Interviewer: How does a binder satisfy a surface where charged and polar groups, which are costly to pull out of water, sit among aromatic rings and prolines? That is the problem posed by this site on a nuclear transport factor 2 family protein.

The target sequence is: MKIVFSFAVLTCSLLLSLHQPASAENTGVSEKQVGKIIGQFQDAIKNKDIAGFMGLFLREDVTWTAAYTDASVERYNASIKNTKEPLATRVQAGGSPRKFIESIAKNKAPQSEIFSNVRIDTDGDIAHVWFDYTFMVGTYKSAWGKESWQLVRTETGWKISAVTWSSEENPVQPDA

The starting nanobody is: EVQLVESGGGLVQAGGSLRLSCVASGIDIGMKSLAWYRQPPGNERDWVATIRVFEKFEADSVKGRFTVSRDNAKNTLYLQMNSLEPEDTATYYCWDRFNDIWGQGTLVTVSS

Folding the sequences together gives this model.
Amino acid sequence: MKIVFSFAVLTCSLLLSLHQPASAENTGVSEKQVGKIIGQFQDAIKNKDIAGFMGLFLREDVTWTAAYTDASVERYNASIKNTKEPLATRVQAGGSPRKFIESIAKNKAPQSEIFSNVRIDTDGDIAHVWFDYTFMVGTYKSAWGKESWQLVRTETGWKISAVTWSSEENPVQPDA
Amino acid sequence: EVQLVESGGGLVQAGGSLRLSCVASGIDIGMKSLAWYRQPPGNERDWVATIRVFEKFEADSVKGRFTVSRDNAKNTLYLQMNSLEPEDTATYYCWDRFNDIWGQGTLVTVSS
């Protein structure tokens, strides 16, 4: 008789918990969590932090793809016009987050990215981030463009699953 | 100002190896394109290899024998030359495409 009473109480408690919609509340929290990833990305570059940078990504081999502007490709190809060097193409997909941050860490020069006009779109399970970037070497604006991230929420937090960016190479070299 | 300084040339027997260095100053090579050219005696300057941000290329005549690379910490471009042939005899130059600046060159002589 006591066992049947305890079983009925557990059944009622389980039924009441099924009515809570979690997905609507996750959007605001998810935007803040993705916003933190954006800050950590910038900080890892500035601090040359390989482990901190790599921790932001789902895997080693996530999408890591540049699309150069027509103007940048055209200027490059004009400069090699009379050579046997293969022409530059618009898409470069041979990189990785690890190769990128290792290059940053090996370079003694201060390097950073400045983000602006950041947009975060999420349903709490996946996210898209869209922003303007400028890549800095010291005070020199080396390149700029648009950057796009795809993210997924995992059991250990949000992870970047793809990065694609456009790149305008600064046509003016830094002062000597 | 941008300066490029090549070194590592010399006399080597056919089948031997050399590594050329090009130390850059006034630019950060890590995010830029740099190239190796060579000028054989009595001939025009010819393209050997290029390193870009994400890609590298070697000329068909040296592919599989020469490898271009860089060390961003030393701001230095390298050319590893293996299985050298007498036809590889030339003055080797590094080139900064963006500034159109050449190094002074380093002579490689491959004896038969």
């Amino acid at each position: 008789m006591k066992i049947v009473f305890s079983f009925a109480v557990l059944t009622c408690s389980l039924l009441l918990s099924l009515h809570q919609p979690a997905s609507a509340e996750n959007t605001g929290v998810s935007e803040k969590q993705v916003g933190k990833i954006i800050g950590q990305f910038q900080d890892a570059i500035k601090n040359k932090d390989i482990a901190g940078f790599m921790g932001l990504f789902l895997r080693e081999d996530v999408t890591w793809t540049a699309a150069y502007t027509d103007a940048s490709v055209e200027r490059y190809n004009a400069s090699i016009k009379n050579t046997k060097e293969p022409l530059a193409t618009r898409v470069q997909a041979g990189g990785s987050p690890r190769k990128f941050i290792e290059s940053i860490a090996k370079n003694k020069a201060p390097q950073s990215e400045i983000f602006s006009n950041v947009r975060i779109d999420t349903d709490g399970d996946i996210a898209h981030v869209w922003f303007d970037y400028t890549f800095m070497v010291g005070t020199y604006k080396s390149a700029w463009g648009k950057e796009s991230w795809q993210l997924v929420r995992t059991e250990t937090g949000w992870k970047i699953s793809a990065v694609t960016w456009s790149s305008e190479e600064n046509p003016v070299q830094p002062d000597a | 100002e941008v300066q490029l300084v090549e070194s590592g040339g010399g006399l080597v027997q056919a089948g031997g190896s050399l590594r050329l260095s090009c130390v850059a100053s006034g630019i950060d090579i890590g995010m830029k394109s740099l190239a190796w050219y060579r000028q054989p005696p009595g001939n025009e300057r010819d393209w050997v290899a290029t390193i870009r941000v994400f890609e590298k290329f070697e000329a068909d005549s040296v592919k599989g024998r020469f490898t271009v690379s860089r060390d961003n910490a030393k701001n230095t471009l390298y050319l590893q030359m293996n299985s050298l042939e007498p036809e590889d005899t030339a003055t080797y130059y590094c080139w900064d495409r963006f500034n159109d600046i050449w190094g002074q060159g380093t002579l490689v002589t491959v004896s038969s």

Designer: All structures and binding effects here are predictions from modelled interfaces, not measurements. Numbering runs sequentially along each chain and follows no antibody scheme. Each variant is built on, and compared with, the best design so far, called the template.

Interviewer: In the binder, CDR2's Thr50 hydrogen-bonds to target Glu85, while CDR3's Arg97 touches target Tyr76 and Ser79 and forms a salt bridge with Glu169. Is binding preserved, improved or reduced following T50I/R97P?

Designer: Greatly reduced, in the prediction. No reliable bound arrangement emerges. Both substitutions remove polar groups, and proline also constrains the backbone, but their effects cannot be separated.

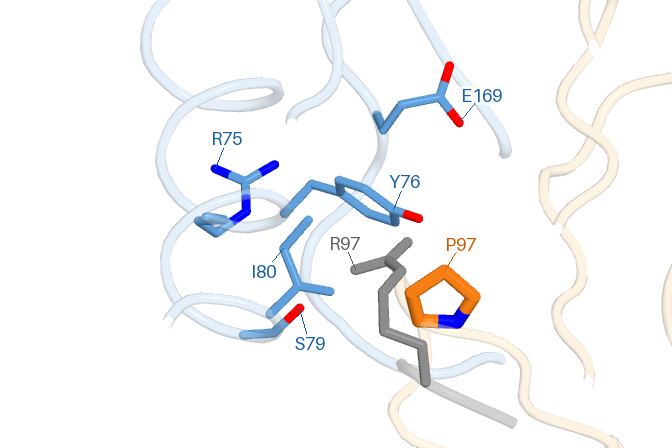
R97P near target Tyr76, Ser79 and Glu169, with the old side chain gray, the new one orange and target residues blue. These views use one predicted model apiece and draw its polar contacts as dashes; the text counts only contacts that most of the models share.

Interviewer: True or false: T50R alone, replacing that partner of target Glu85, strengthens binding.

Designer: False; predicted binding gets far weaker, and the binder's placement is uncertain. Arginine complements glutamate in charge, but may be too long for a space that suits threonine.

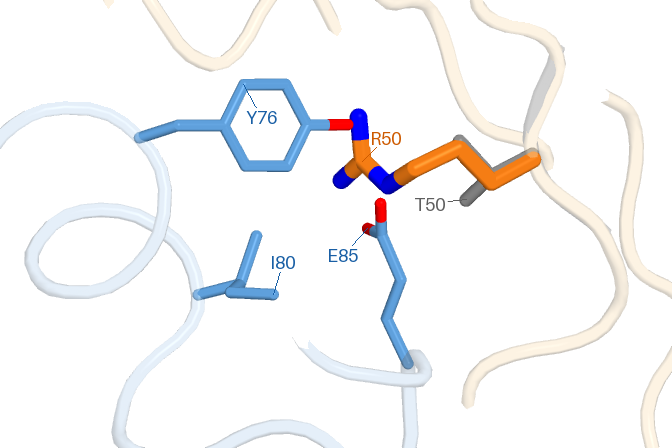
T50R laid onto the template's pose, beside target Tyr76, Ile80 and Glu85.

Interviewer: CDR1's Asp28 hydrogen-bonds to target Asn107, and CDR3's Phe98 rests on target Pro171, Val172 and Gln173. Would D28Q/F98E bind less well than the template?

Designer: Yes, far less well, as modelled. There is no dependable structure to inspect. A charge may suit that partly nonpolar stretch poorly, though Gln28 could also contribute.

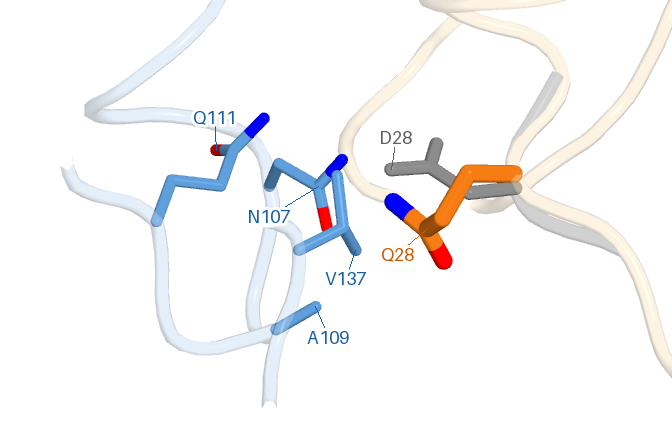
D28Q laid onto the template's pose, near target Asn107, Ala109, Gln111 and Val137.

Interviewer: CDR1's Lys32 has no consistent partner. CDR2's Arg52 forms a salt bridge with target Glu85, hydrogen-bonds to Tyr76 and the Pro86 backbone, and touches Ala88. Would K32Q/R52I be preferred?

Designer: No, the template is predicted to bind far better. The variant finds no convincing fit. Isoleucine cannot reproduce arginine's polar network, which is the likely cause, although neither substitution is isolated.

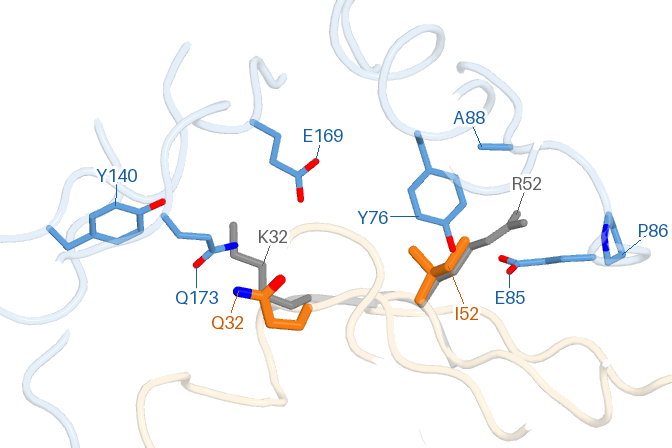
K32Q/R52I laid onto the template's pose, with target Tyr76, Glu85, Pro86 and Glu169.

Interviewer: Met31 in CDR1 also lacks a lasting contact. Is M31F a gain or a loss?

Designer: A predicted gain, so it becomes the template. Phe31 nestles against target Phe100, Ser103, Ile104 and Phe135. A broad, rigid ring probably fills this largely hydrophobic patch better than flexible methionine.

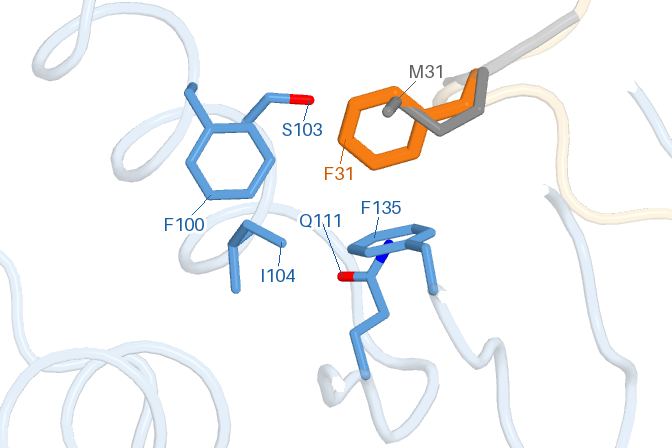
M31F among target Phe100, Ser103, Ile104 and Phe135.

Interviewer: CDR3's Asn99 lies against target Gln173. Does N99F preserve, improve or reduce binding?

Designer: It improves predicted binding and joins M31F in the template. Phe99 spans target Pro171, Val172, Gln173 and Pro174, and prolines plausibly offer a good surface for an aromatic ring. Elsewhere, binder Val2 and Phe54 gain contacts, while Arg97 loses its hydrogen bond to target Ser79.

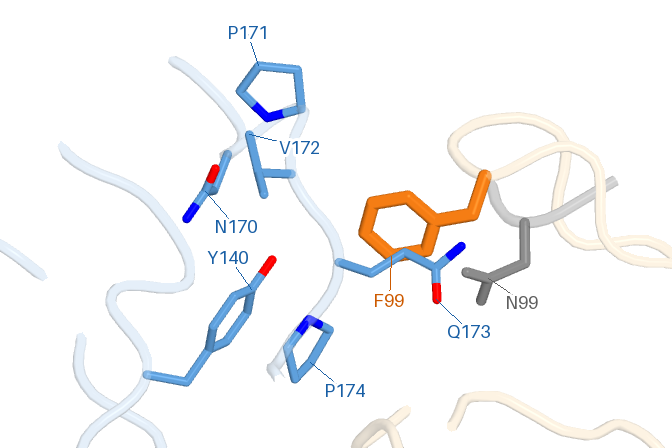
N99F beside target Tyr140 and the stretch from Asn170 to Pro174.

Interviewer: CDR1's Ser33 hydrogen-bonds to target Tyr76. True or false: S33Y strengthens binding.

Designer: False; computed binding gets weaker. Tyr33 still touches target Tyr76, but without the hydrogen bond, and binder Arg97 switches its salt bridge from target Glu169 to Glu85. The added bulk seems to disturb the polar network.

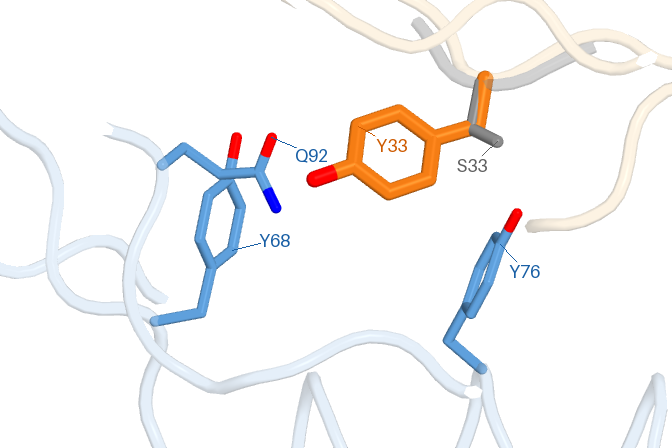
S33Y with target Tyr68, Tyr76 and Gln92.

Interviewer: Binder Lys32 now grazes target Ser142, and CDR2's Phe54 sits against target Trp64, Gly94, Gly95 and Trp165. Would K32S/F54T bind less well than the template?

Designer: Yes, less well, by prediction. Ser32 has no regular partner. Thr54 hydrogen-bonds to target Gln92 and touches Gly94, but reaches neither tryptophan. One hydrogen bond probably cannot repay the lost aromatic packing, though K32S may share the cost.

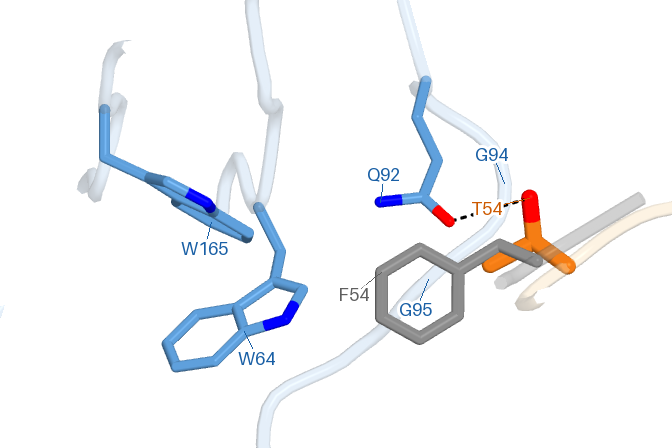
F54T with target Trp64, Gln92, Gly94, Gly95 and Trp165.

Interviewer: Would S33R, replacing the serine that hydrogen-bonds to target Tyr76, be preferred over the template?

Designer: No, the template is expected to bind much better. Arg33 pairs with target Glu169, but binder Arg97 loses that salt bridge, and serine's hydrogen bond disappears again. The new charge apparently just takes over a neighbour's partner.

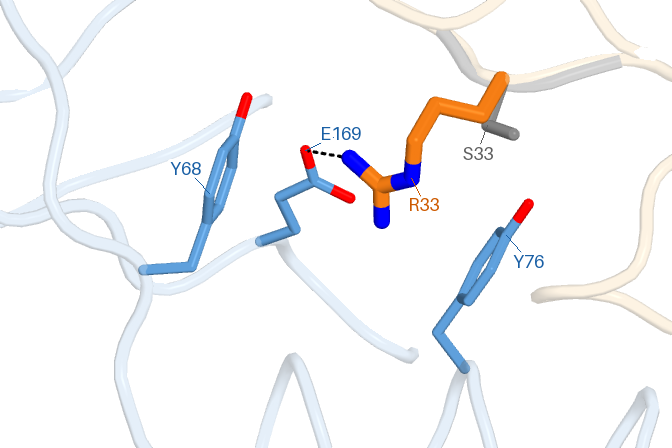
S33R with target Tyr68, Tyr76 and Glu169.

Interviewer: Binder Phe99 covers target Pro171 through Pro174. Is F99H a gain or a loss?

Designer: A loss, as modelled. His99 keeps target Gln173 and Pro174 but lets go of Pro171 and Val172, and the extra contacts of binder Val2 and Phe54 vanish. A smaller, more polar ring seems to cover this stretch less effectively.

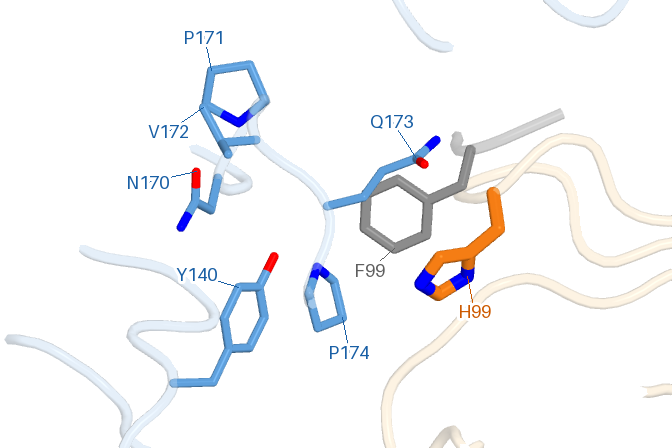
F99H beside target Pro171, Val172, Gln173 and Pro174.

Interviewer: Binder Asp28 hydrogen-bonds to target Asn107 and touches Val137, while binder Phe31 occupies the patch around target Phe100 and Phe135. Is binding preserved, improved or reduced following D28W/F31T?

Designer: Predicted binding is sharply reduced. Trp28 reaches target Ser103, Ile104, Asn107, Gln111 and Phe135, while Thr31 merely brushes target Ser142 and Glu169. Tryptophan takes over part of the vacated patch but misses Phe100, so it may be a poor stand-in for the ring at 31. Either substitution could be costly.

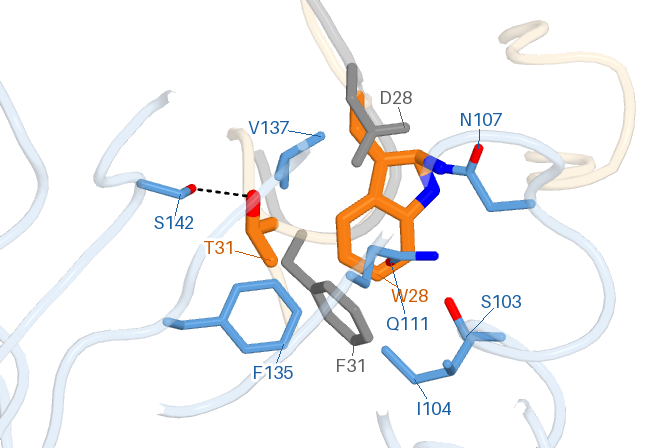
D28W/F31T with target Ser103, Ile104, Asn107, Phe135 and Ser142.

Interviewer: True or false: F31L alone, replacing the ring against target Phe100, Ser103, Ile104 and Phe135, strengthens binding.

Designer: False; modelled binding gets weaker. Of those partners, Leu31 retains only Phe135. Methionine and leucine are both hydrophobic, so phenylalanine's advantage probably lies in its size and flat aromatic shape.

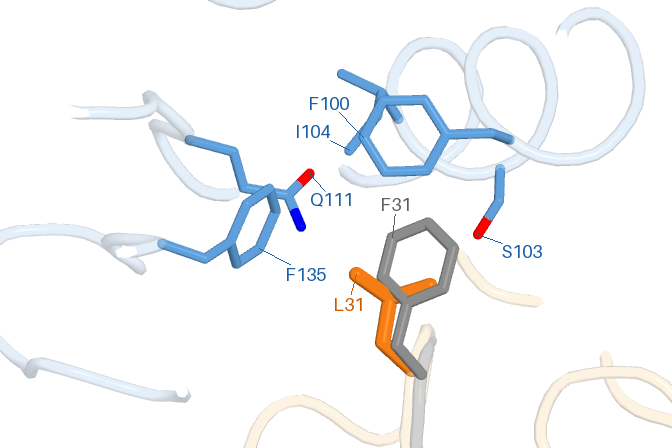
F31L among target Phe100, Ser103, Ile104 and Phe135.

Interviewer: Binder Asp28 still meets target Asn107 and Val137, and binder Phe98 now lies against target Arg75, Glu169, Asn170 and Pro171. Would D28V/F98L bind less well than the template?

Designer: No, it is predicted to bind far better, and both substitutions enter the template. Val28 rests against target Asn107 and Val137 without the hydrogen bond, and Leu98 keeps target Glu169 and Pro171. In the binder's framework, Asn75 and the Asn72 backbone now hydrogen-bond to target Asn107, and Val2 reaches target Pro174. Valine may be cheaper to bury than charged aspartate, and leucine may fit more easily, but neither can be credited alone.

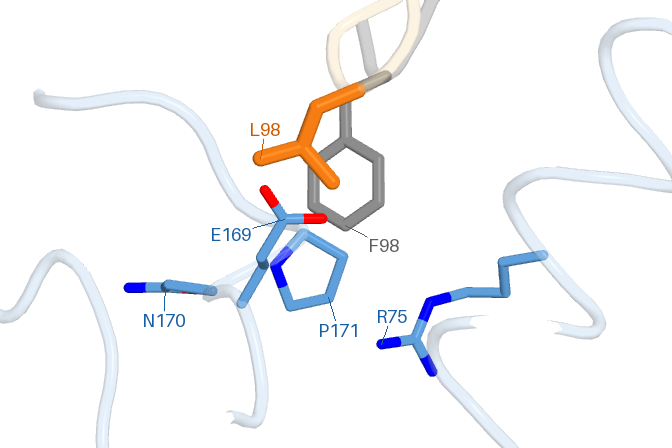
F98L with target Arg75, Glu169, Asn170 and Pro171.

Interviewer: CDR1's Gly30 just grazes target Ser103, while binder Leu98 touches target Glu169 and Pro171. Would G30R/L98S be preferred?

Designer: No, the template has the better predicted binding. Arg30 leans on target Ser103, which binder Phe31 no longer touches, and Ser98 hardly reaches leucine's partners. A new salt bridge between binder Lys32 and target Glu169 apparently fails to compensate. Crowding at 30, lost packing at 98, or both could be responsible.

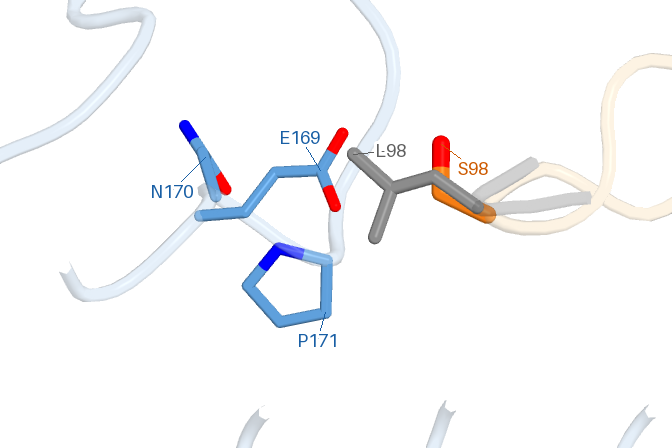
L98S beside target Glu169, Asn170 and Pro171.

Interviewer: CDR2's Phe57 rests on target Pro86, and binder Phe99 on target Pro171 through Pro174. Is F57L/F99M a gain or a loss?

Designer: A computed loss. Leu57 keeps target Pro86. Met99 touches target Gln173 and Pro174, adding a hydrogen bond from its backbone to Gln173, but misses Pro171 and Val172. The resemblance to histidine points toward position 99, although F57L may contribute.

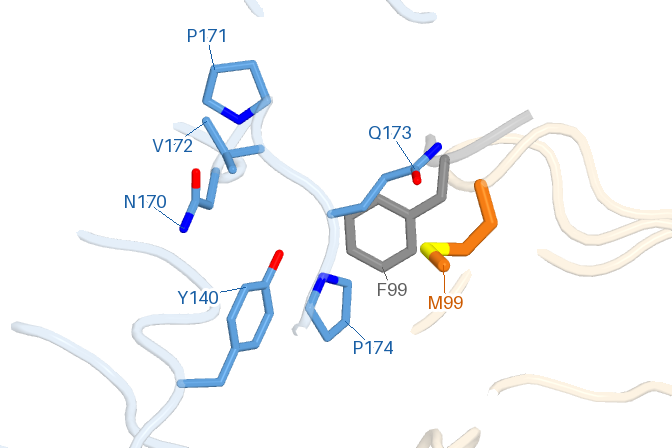
F99M beside target Pro171, Val172, Gln173 and Pro174.

Interviewer: CDR1's Gly26 makes only glancing contact with target Pro174. Does G26V preserve, improve or reduce binding?

Designer: Predicted binding is roughly preserved, and the template stays. The binder shifts, with Val26 meeting target Ala109 and binder Ser25 and Ile27 making backbone hydrogen bonds to target Lys108 and Asn107. Binder Val2 and Ile27 lose contacts around target Pro174, so gains and losses seem to cancel.

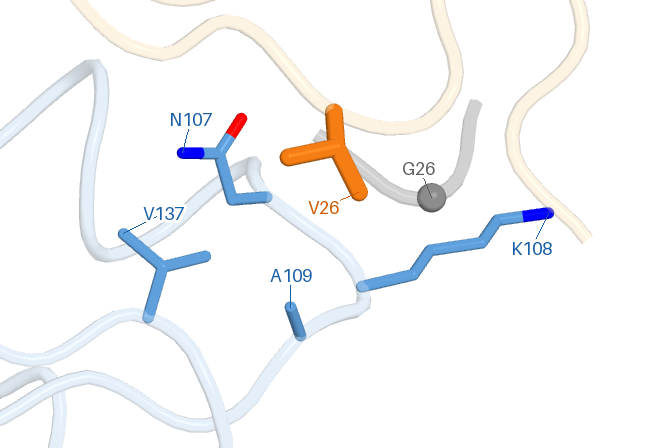
G26V with the old binder laid onto the new pose, near target Asn107, Lys108, Ala109 and Val137.

Interviewer: CDR2's Glu55 hydrogen-bonds to target Gln92. True or false: E55D strengthens binding.

Designer: False; predicted binding is essentially unchanged, and the template keeps glutamate. The shorter Asp55 scarcely reaches target Gln92, suggesting that this hydrogen bond adds little.

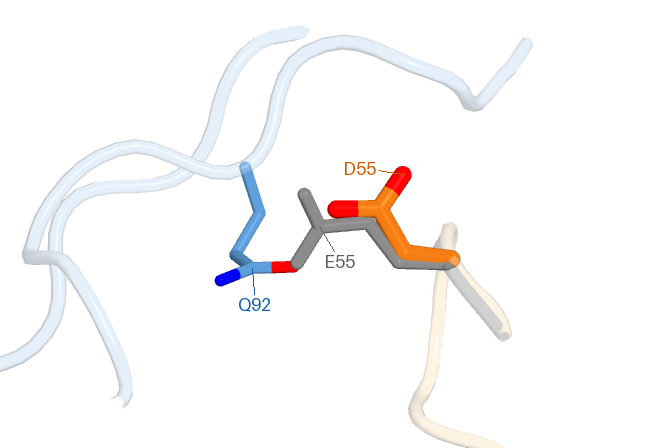
E55D beside target Gln92.

Interviewer: Which design is best overall?

Designer: The one carrying D28V/M31F/F98L/N99F. It is predicted to bind far better than the starting nanobody, and its interface is modelled with confidence.

Its sequence is: EVQLVESGGGLVQAGGSLRLSCVASGIVIGFKSLAWYRQPPGNERDWVATIRVFEKFEADSVKGRFTVSRDNAKNTLYLQMNSLEPEDTATYYCWDRLFDIWGQGTLVTVSS

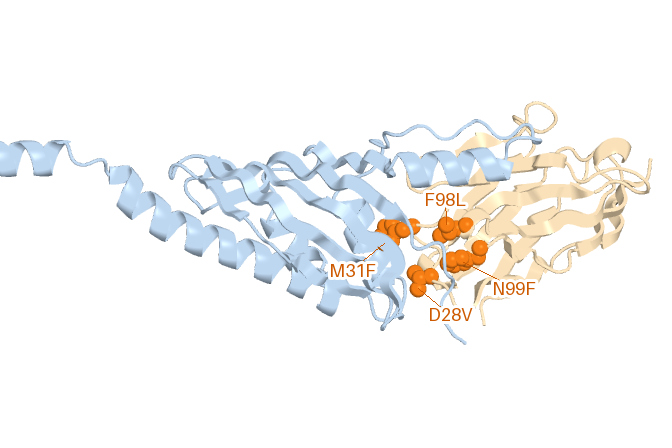
The final complex, with the target pale blue, the binder pale orange and the D28V/M31F/F98L/N99F side chains as orange spheres.

Interviewer: What does this target want from a binder?

Designer: The predictions most clearly favor phenylalanine at binder position 31, against target Phe100, Ile104 and Phe135, and at 99, along target Pro171 through Pro174. From paired substitutions only, they also favor valine at 28 with leucine at 98, and an aromatic ring at 54 beside target Trp64 and Trp165.

Alongside that packing, they favor keeping the binder's polar network: small Ser33 on target Tyr76, Thr50 and Arg52 on target Glu85, and Arg97 on target Glu169. They argue against bulky residues at 33, arginine at 50, smaller or more polar replacements for the rings at 31 and 99, and new charges that merely take a neighbour's partner.